Designing a minibinder against a clostridial sigma-24 subunit

How can a small protein grip a surface where greasy side chains lie among charged ones? This site on the RNA polymerase sigma-24 subunit from Clostridia mixes leucine and isoleucine with lysine, arginine and acidic residues. A binder must cover the nonpolar parts without stranding charges away from water.

Target sequence: METKLLERAIQGDVESFEQLIKTYNRYAYNIAYRMMGNEEDAKDMSQEALIKAYKSIKKFKMESSFSTWLYRIVINTCKDELRKRKEATYSLDETFGEDDGLKHEMSDEQSDPILIYEKAELKANIESALNRLSDDGKSVVVLKDIMGYSYDEIGEILQIPIGTVRSRLNRSRLALKEILRVQIAES

Starting design: SMSPREIKKAKHLLIFDLSDKYADGVKSGEAGSLEEAAEYGKQIEELAKEDPDHAMLAELMMTLLLGP

The two are predicted to dock like this:
Amino acid sequence: METKLLERAIQGDVESFEQLIKTYNRYAYNIAYRMMGNEEDAKDMSQEALIKAYKSIKKFKMESSFSTWLYRIVINTCKDELRKRKEATYSLDETFGEDDGLKHEMSDEQSDPILIYEKAELKANIESALNRLSDDGKSVVVLKDIMGYSYDEIGEILQIPIGTVRSRLNRSRLALKEILRVQIAES
Amino acid sequence: SMSPREIKKAKHLLIFDLSDKYADGVKSGEAGSLEEAAEYGKQIEELAKEDPDHAMLAELMMTLLLGP
């Protein structure tokens, strides 16, 4: 069944593509939610990723599973958006040679209220801590420790060597632990 | 005396500390270190029985420090 839907989707059939992705919608959203840290962005990113997947499905070469290929698009869509937000913050930080005394910058992560929770709920602290990881660190933790993918699958999704997956995961897990400890101590 | 919230926070921080020591002992593999790790594991289990949030944090720490 999936093989026939995939073949039709590759040929550009919209209904076949929609049917094919019904199985993956929940997982794509969950990945996006963990990467973006909120429901509104997750909806936007998963929708954008699915549109990108539709436009790219004709180029799918069957060199990986469809899910691996799709989740790569989801992760990259999230990472691209997060990078754009950081570049926008940098651009707002530039002084245009005016001495108006106003700050045109958006706050960096350290001054963003979302990154520092005073509420005692543990689940909120875990989510906040996850959002403070680097984008690359968040990707490996989300895929391995939350979504349960193997090292091999993560290497395929992120297009990095397994050794990089292992080292990045180790560093990111330790960082996540320490961020959460600090947040709880400060709450 | 400590409020219930302050006690819960202190126990979360204790879980972090015990988990670090537990993982260090397990990774070491030395007989003396494994005996100490077993004691830390017992303390973690006792804390986990007290509160679902303690159990959640302990399980997360085990995943982060030792893998699934």

All structures and outcomes here were computed, not measured.

The 68-residue binder began with its first and third helices against the target. Each trial mutated the incumbent, the best design so far, and was compared with it. Residues numbered above 100 belong to the target, and the rest to the binder.

Trial 1. L57F enlarged a third-helix leucine that rested against the target's Leu122. The variant ranked far worse and could not be placed reliably on the target. The rigid ring may have been too bulky for the space.

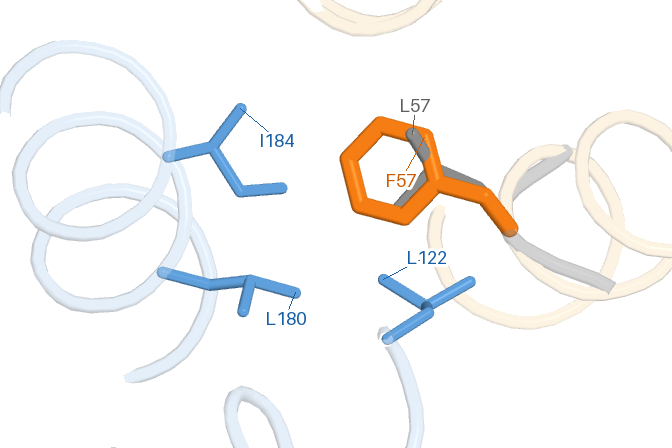
L57F overlaid on the incumbent's pose near target Leu122, Leu180 and Ile184, with the old side chain gray, the new one orange and target residues blue. In every panel, a dashed line is a polar contact in that particular model; the description keeps to bonds found in a majority of the models.

Trial 2. E59D shortened a third-helix glutamate that had no lasting contact with the target. This was predicted to be harmful, and the binder's placement became uncertain. Contacts did not explain the loss, although aspartate generally suits helices less well than glutamate.

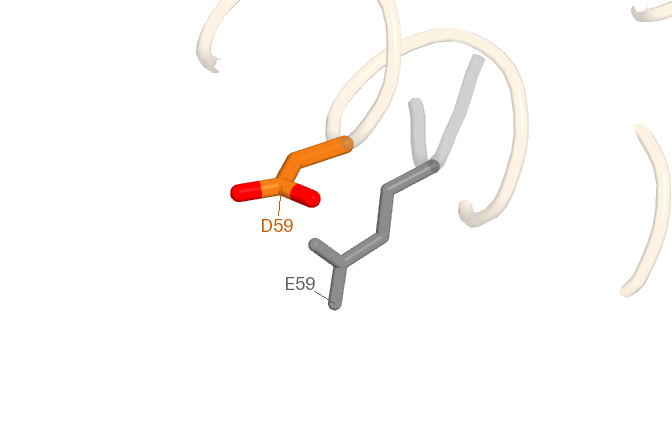
E59D, with no target residue near enough to be drawn.

Trial 3. H12M/D24A/D53A replaced three polar residues. In the first helix, His12 touched the target's Ile184 and Asp24 had no regular partner; in the third, Asp53 lay against Leu122. The modelled interface improved, and this variant became the incumbent. Met12 reached Tyr117 as well as Ile184, Ala24 remained uninvolved, and Ala53 skimmed Leu122 and its neighbours. Met56 also gained contact with Lys119. Less polarity beside hydrophobic residues plausibly helped, but no single mutation could be credited.

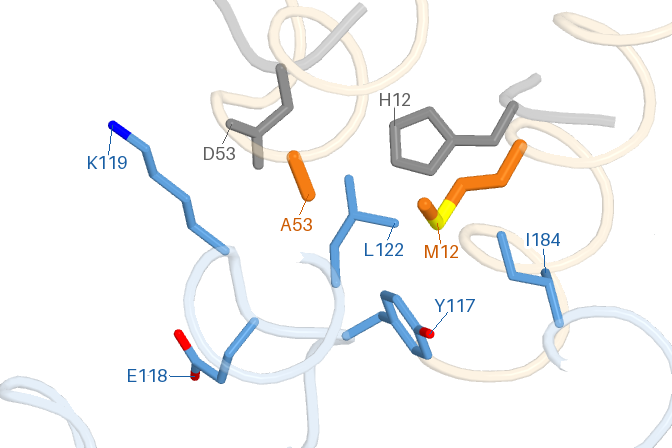
H12M and D53A with target Tyr117, Glu118, Lys119, Leu122 and Ile184.

Trial 4. R5Y/F16W/L65D altered both contacting helices. Arg5 touched the target's Leu115 and formed a salt bridge with Glu121, Phe16 nestled among Lys177, Leu180, Arg181 and Ile184, and Leu65 grazed Lys177. The combination was predicted to bind much worse. Tyr5 hydrogen-bonded to the backbone of Ser187, Trp16 kept the same neighbours, and Asp65 paired with Lys177. Leu57 gained Ile184, but Lys9 lost it and Leu13 lost Ala185. The new contacts apparently did not repay the disturbance to the first helix.

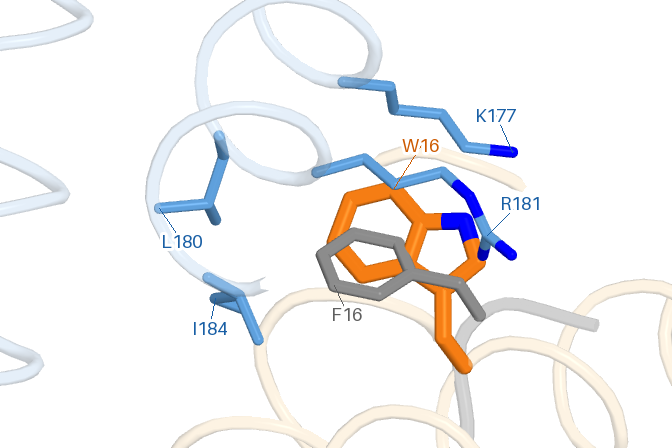
F16W among target Lys177, Leu180, Arg181 and Ile184.

Trial 5. L13I changed the shape of a first-helix leucine that covered the target's Ile184 and Ala185. The incumbent stayed, since the mutation was expected to hurt. Ile13 kept Ala185 but exchanged Ile184 for Arg181. Branching nearer the backbone probably cost it a useful hydrophobic contact.

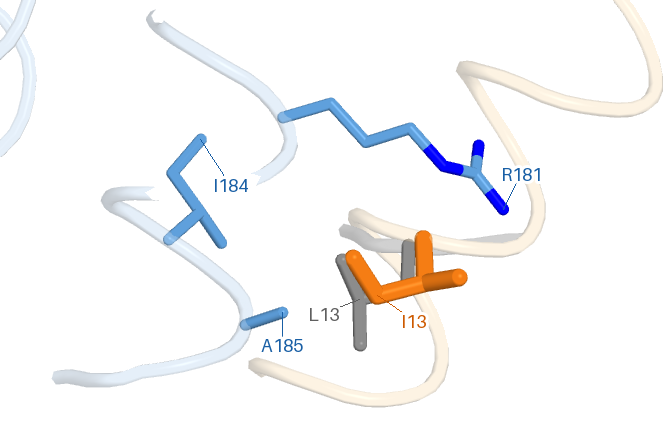
L13I beside target Arg181, Ile184 and Ala185.

Trial 6. M12Q put an amide in place of the methionine lying against the target's Tyr117 and Ile184. The modelled interface deteriorated sharply. Gln12 lost Tyr117 and only brushed Ile184. Because the two side chains are similar in length, nonpolar character seemed to matter here, consistent with trial 3.

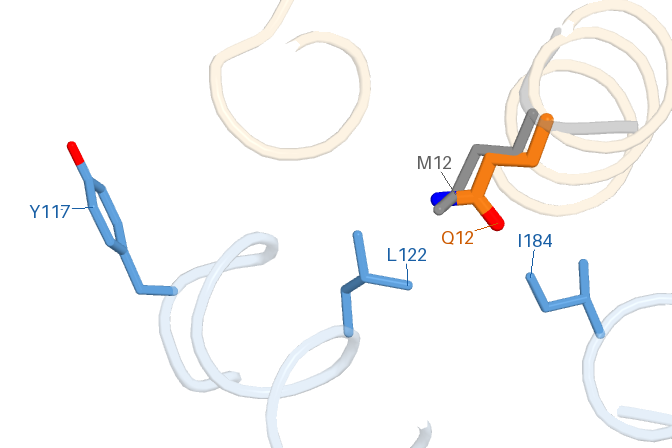
M12Q near target Tyr117, Leu122 and Ile184.

Trial 7. K8F/F16W/T63Y introduced three large rings. Lys8, in the first helix, touched the target's Tyr117 and hydrogen-bonded to its backbone; Phe16 occupied the patch around Leu180; Thr63, in the third helix, met Asp145. This set ranked far worse, with no dependable binding arrangement. Crowding or the loss of lysine's hydrogen bond could have been responsible.

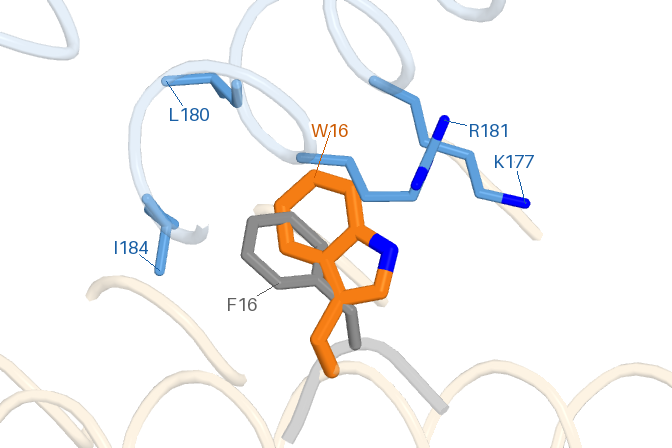
F16W with target Lys177, Leu180, Arg181 and Ile184.

Trial 8. L64V trimmed a leucine late in the third helix that touched the target's Arg173, Leu176 and Lys177. The change was predicted to be helpful and was carried forward. Val64 retained only Arg173, and Met56 lost Lys123, but the binder's tail gained backbone hydrogen bonds, from Gly67 to Arg173 and from Pro68 to Tyr151 and Arg173. The smaller side chain may have let the tail settle, although this did not establish that valine was necessary.

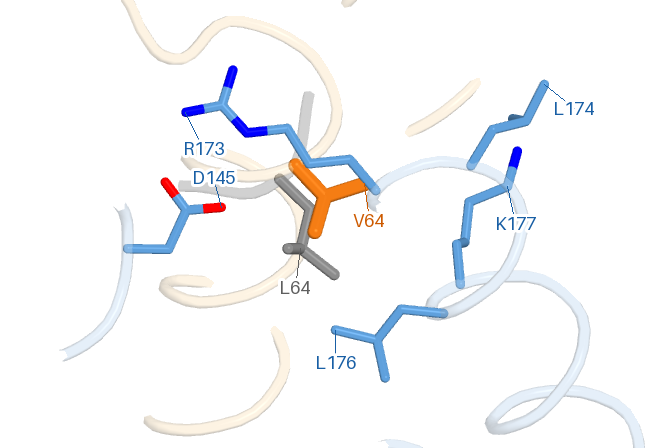
L64V near target Asp145, Arg173, Leu174, Leu176 and Lys177.

Trial 9. E35K/E59D/T63R changed two glutamates without regular target partners, in the second and third helices, along with the threonine touching Asp145. Predicted binding was worse. Lys35 and Asp59 remained uninvolved, while Arg63 made only glancing contact with Asp145 and Arg173. E59D had been unfavorable alone, so the result said little about arginine itself.

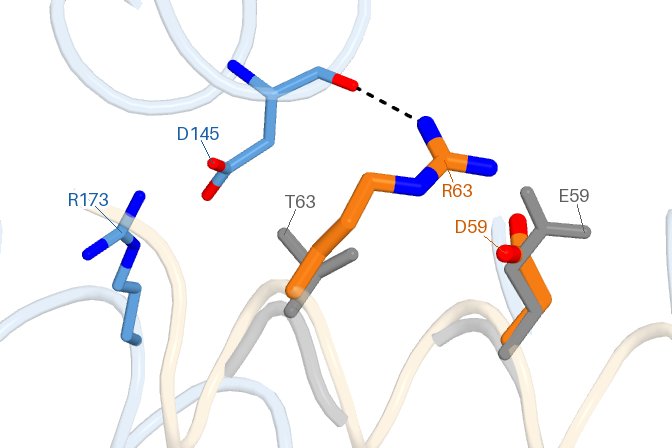
T63R and E59D, with target Asp145 and Arg173.

Trial 10. D51N/A53E/V64T changed a loop aspartate that skimmed the target's Tyr117, an alanine now against Glu118, and the valine against Arg173. Together they were expected to hurt badly. The binder shifted: Asn51 had no lasting partner, Glu53 touched Leu122 and hydrogen-bonded to its backbone, and Thr64 stayed by Arg173. Repulsion between Glu53 and Glu118 was one possible cause.

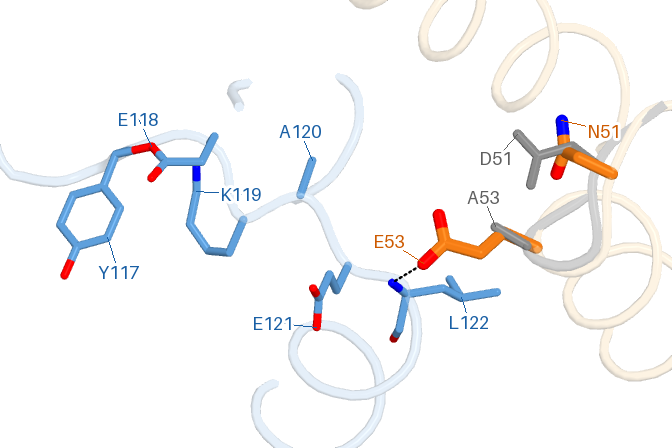
A53E and D51N beside the target stretch from Tyr117 to Leu122.

Trial 11. L13F/F16Q/P52E replaced the two first-helix hydrophobes that shared the target's Ile184, plus a proline at the start of the third helix that brushed Lys119. The variant ranked far below the incumbent, and its position on the target was unresolved. Enlarging one hydrophobe while making its neighbour polar probably spoiled their fit, though P52E may have contributed.

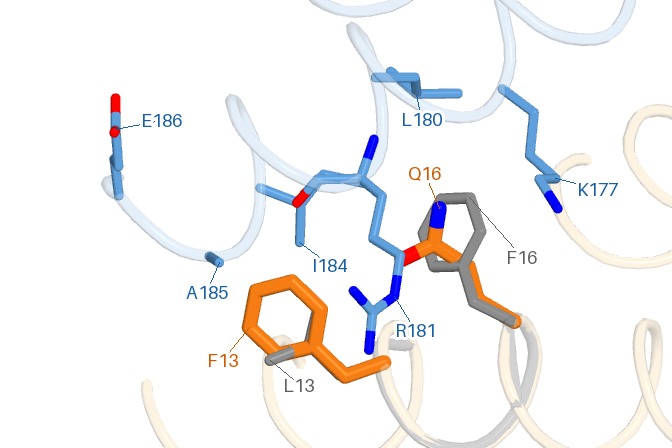
F16Q and L13F overlaid on the incumbent's pose, near target residues including Leu180, Ile184 and Ala185.

Trial 12. F16H exchanged the ring among the target's Lys177, Leu180, Arg181 and Ile184 for a smaller, polar one. This alone was predicted to be very harmful, leaving no trustworthy model of the complex. The patch, including the hydrocarbon stems of lysine and arginine, appeared to need a nonpolar partner. Larger tryptophan had also fared poorly, though only in combinations.

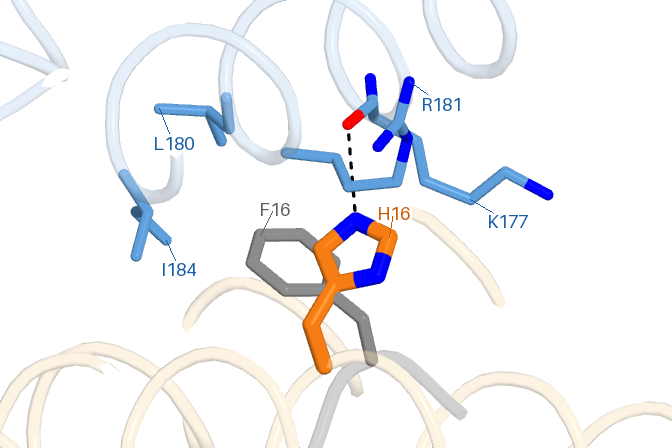
F16H among target Lys177, Leu180, Arg181 and Ile184.

Trial 13. K8R/L57T/L65F changed the lysine bonded to the backbone of the target's Tyr117, a leucine now lightly touching Leu122 and Leu180, and the leucine grazing Lys177. The result was predicted to bind far worse, and no clear docking emerged. Blame could not be assigned, but together with trial 1 it suggested that Leu57 mattered more than its light contacts implied, perhaps by supporting the binder's fold.

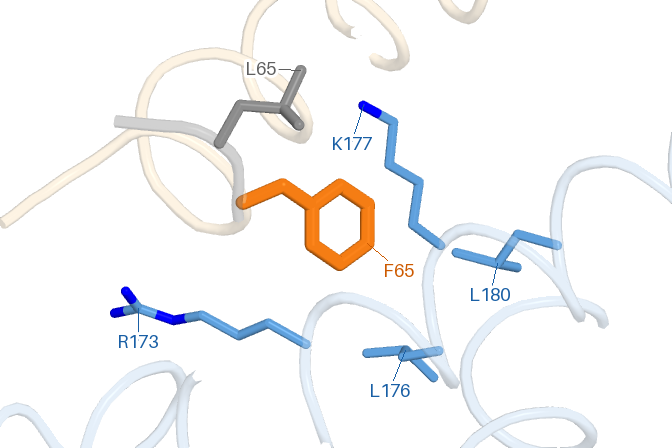
L65F near target Arg173, Leu176, Lys177 and Leu180.

Trial 14. M56D placed an acid where a third-helix methionine spanned the target's Lys119, Leu122 and Ile126. It ranked much worse, and the binder no longer had a well-defined position. Despite the nearby lysine, a short, charged side chain was probably a poor cover for leucine and isoleucine.

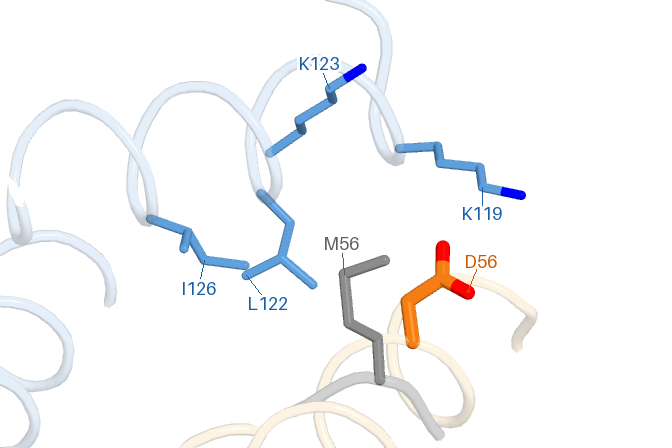
M56D beside target Lys119, Leu122, Lys123 and Ile126.

Trial 15. M62E/T63R/V64L changed consecutive third-helix residues. Met62 had no regular target partner, Thr63 touched Asp145, and Val64 touched Arg173. The modelled interface improved, making this the incumbent. Glu62 stayed out of contact, Arg63 formed a salt bridge with Asp145 despite the like charge of nearby Arg173, and Leu64 regained Leu176 and Lys177. The tail's hydrogen bonds survived, so they did not require valine. Charge pairing and fuller packing may both have helped, but neither was isolated.

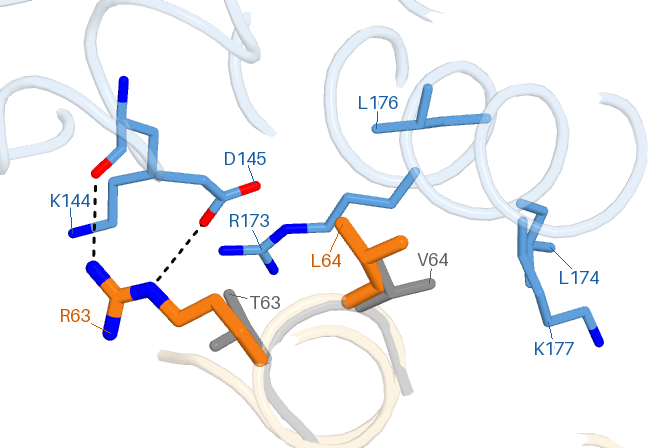
V64L and T63R near target residues including Asp145, Arg173, Leu176 and Lys177.

Trial 16. K8I/L13A/R63I replaced a lysine now just grazing the target's Glu118, the leucine over Ile184 and Ala185, and the arginine paired with Asp145. These mutations were expected to hurt greatly, and the complex could not be modelled with confidence. Giving up both hydrophobic coverage and a salt bridge was a plausible cause.

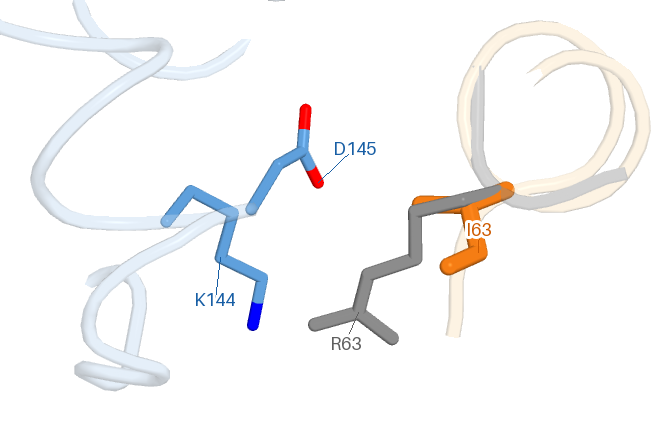
R63I overlaid on the incumbent's pose beside target Lys144 and Asp145.

The best design overall came from trial 15 and carried H12M/D24A/D53A/M62E/T63R relative to the start. It ranked far better than the starting design, and its interface was predicted with confidence.

Final design: SMSPREIKKAKMLLIFDLSDKYAAGVKSGEAGSLEEAAEYGKQIEELAKEDPAHAMLAELMERLLLGP

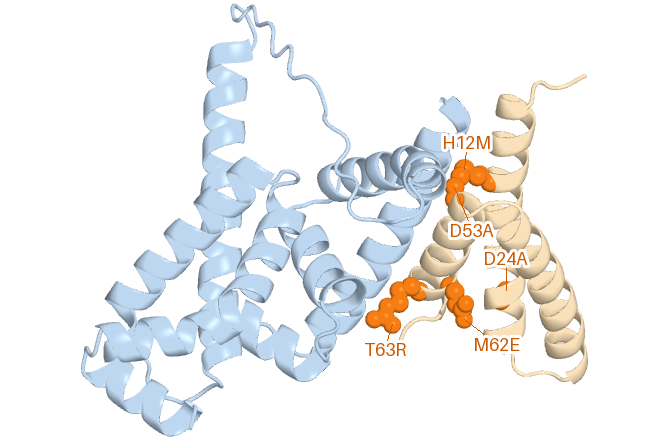
The final complex, with the target pale blue, the binder pale orange and side chains that differ from the start as orange spheres.

The predictions favored well-fitted nonpolar side chains on two neighbouring patches. From the binder's first helix, Met12, Leu13 and Phe16 covered the target's Ile184 and its surroundings, with single mutations supporting each choice. From the third, Met56 and Leu60 covered the area around Leu122 and Ile126, with Leu57 best left unchanged. Position 64 suited an aliphatic residue against Arg173, with valine and leucine each appearing in an improved design.

Polar contacts surrounded these patches in the final model. The binder's Lys9 bonded to the backbone of Ala185 and Ser187, Asp20 paired with Lys177 and Arg181, Arg63 paired with Asp145, and the tail bonded to Tyr151 and Arg173. The predictions argued against polar replacements at binder positions 12, 16 and 56, isoleucine at 13, phenylalanine at 57 and aspartate at 59. Above all, they favored preserving the hydrophobic fit before adding salt bridges or hydrogen bonds.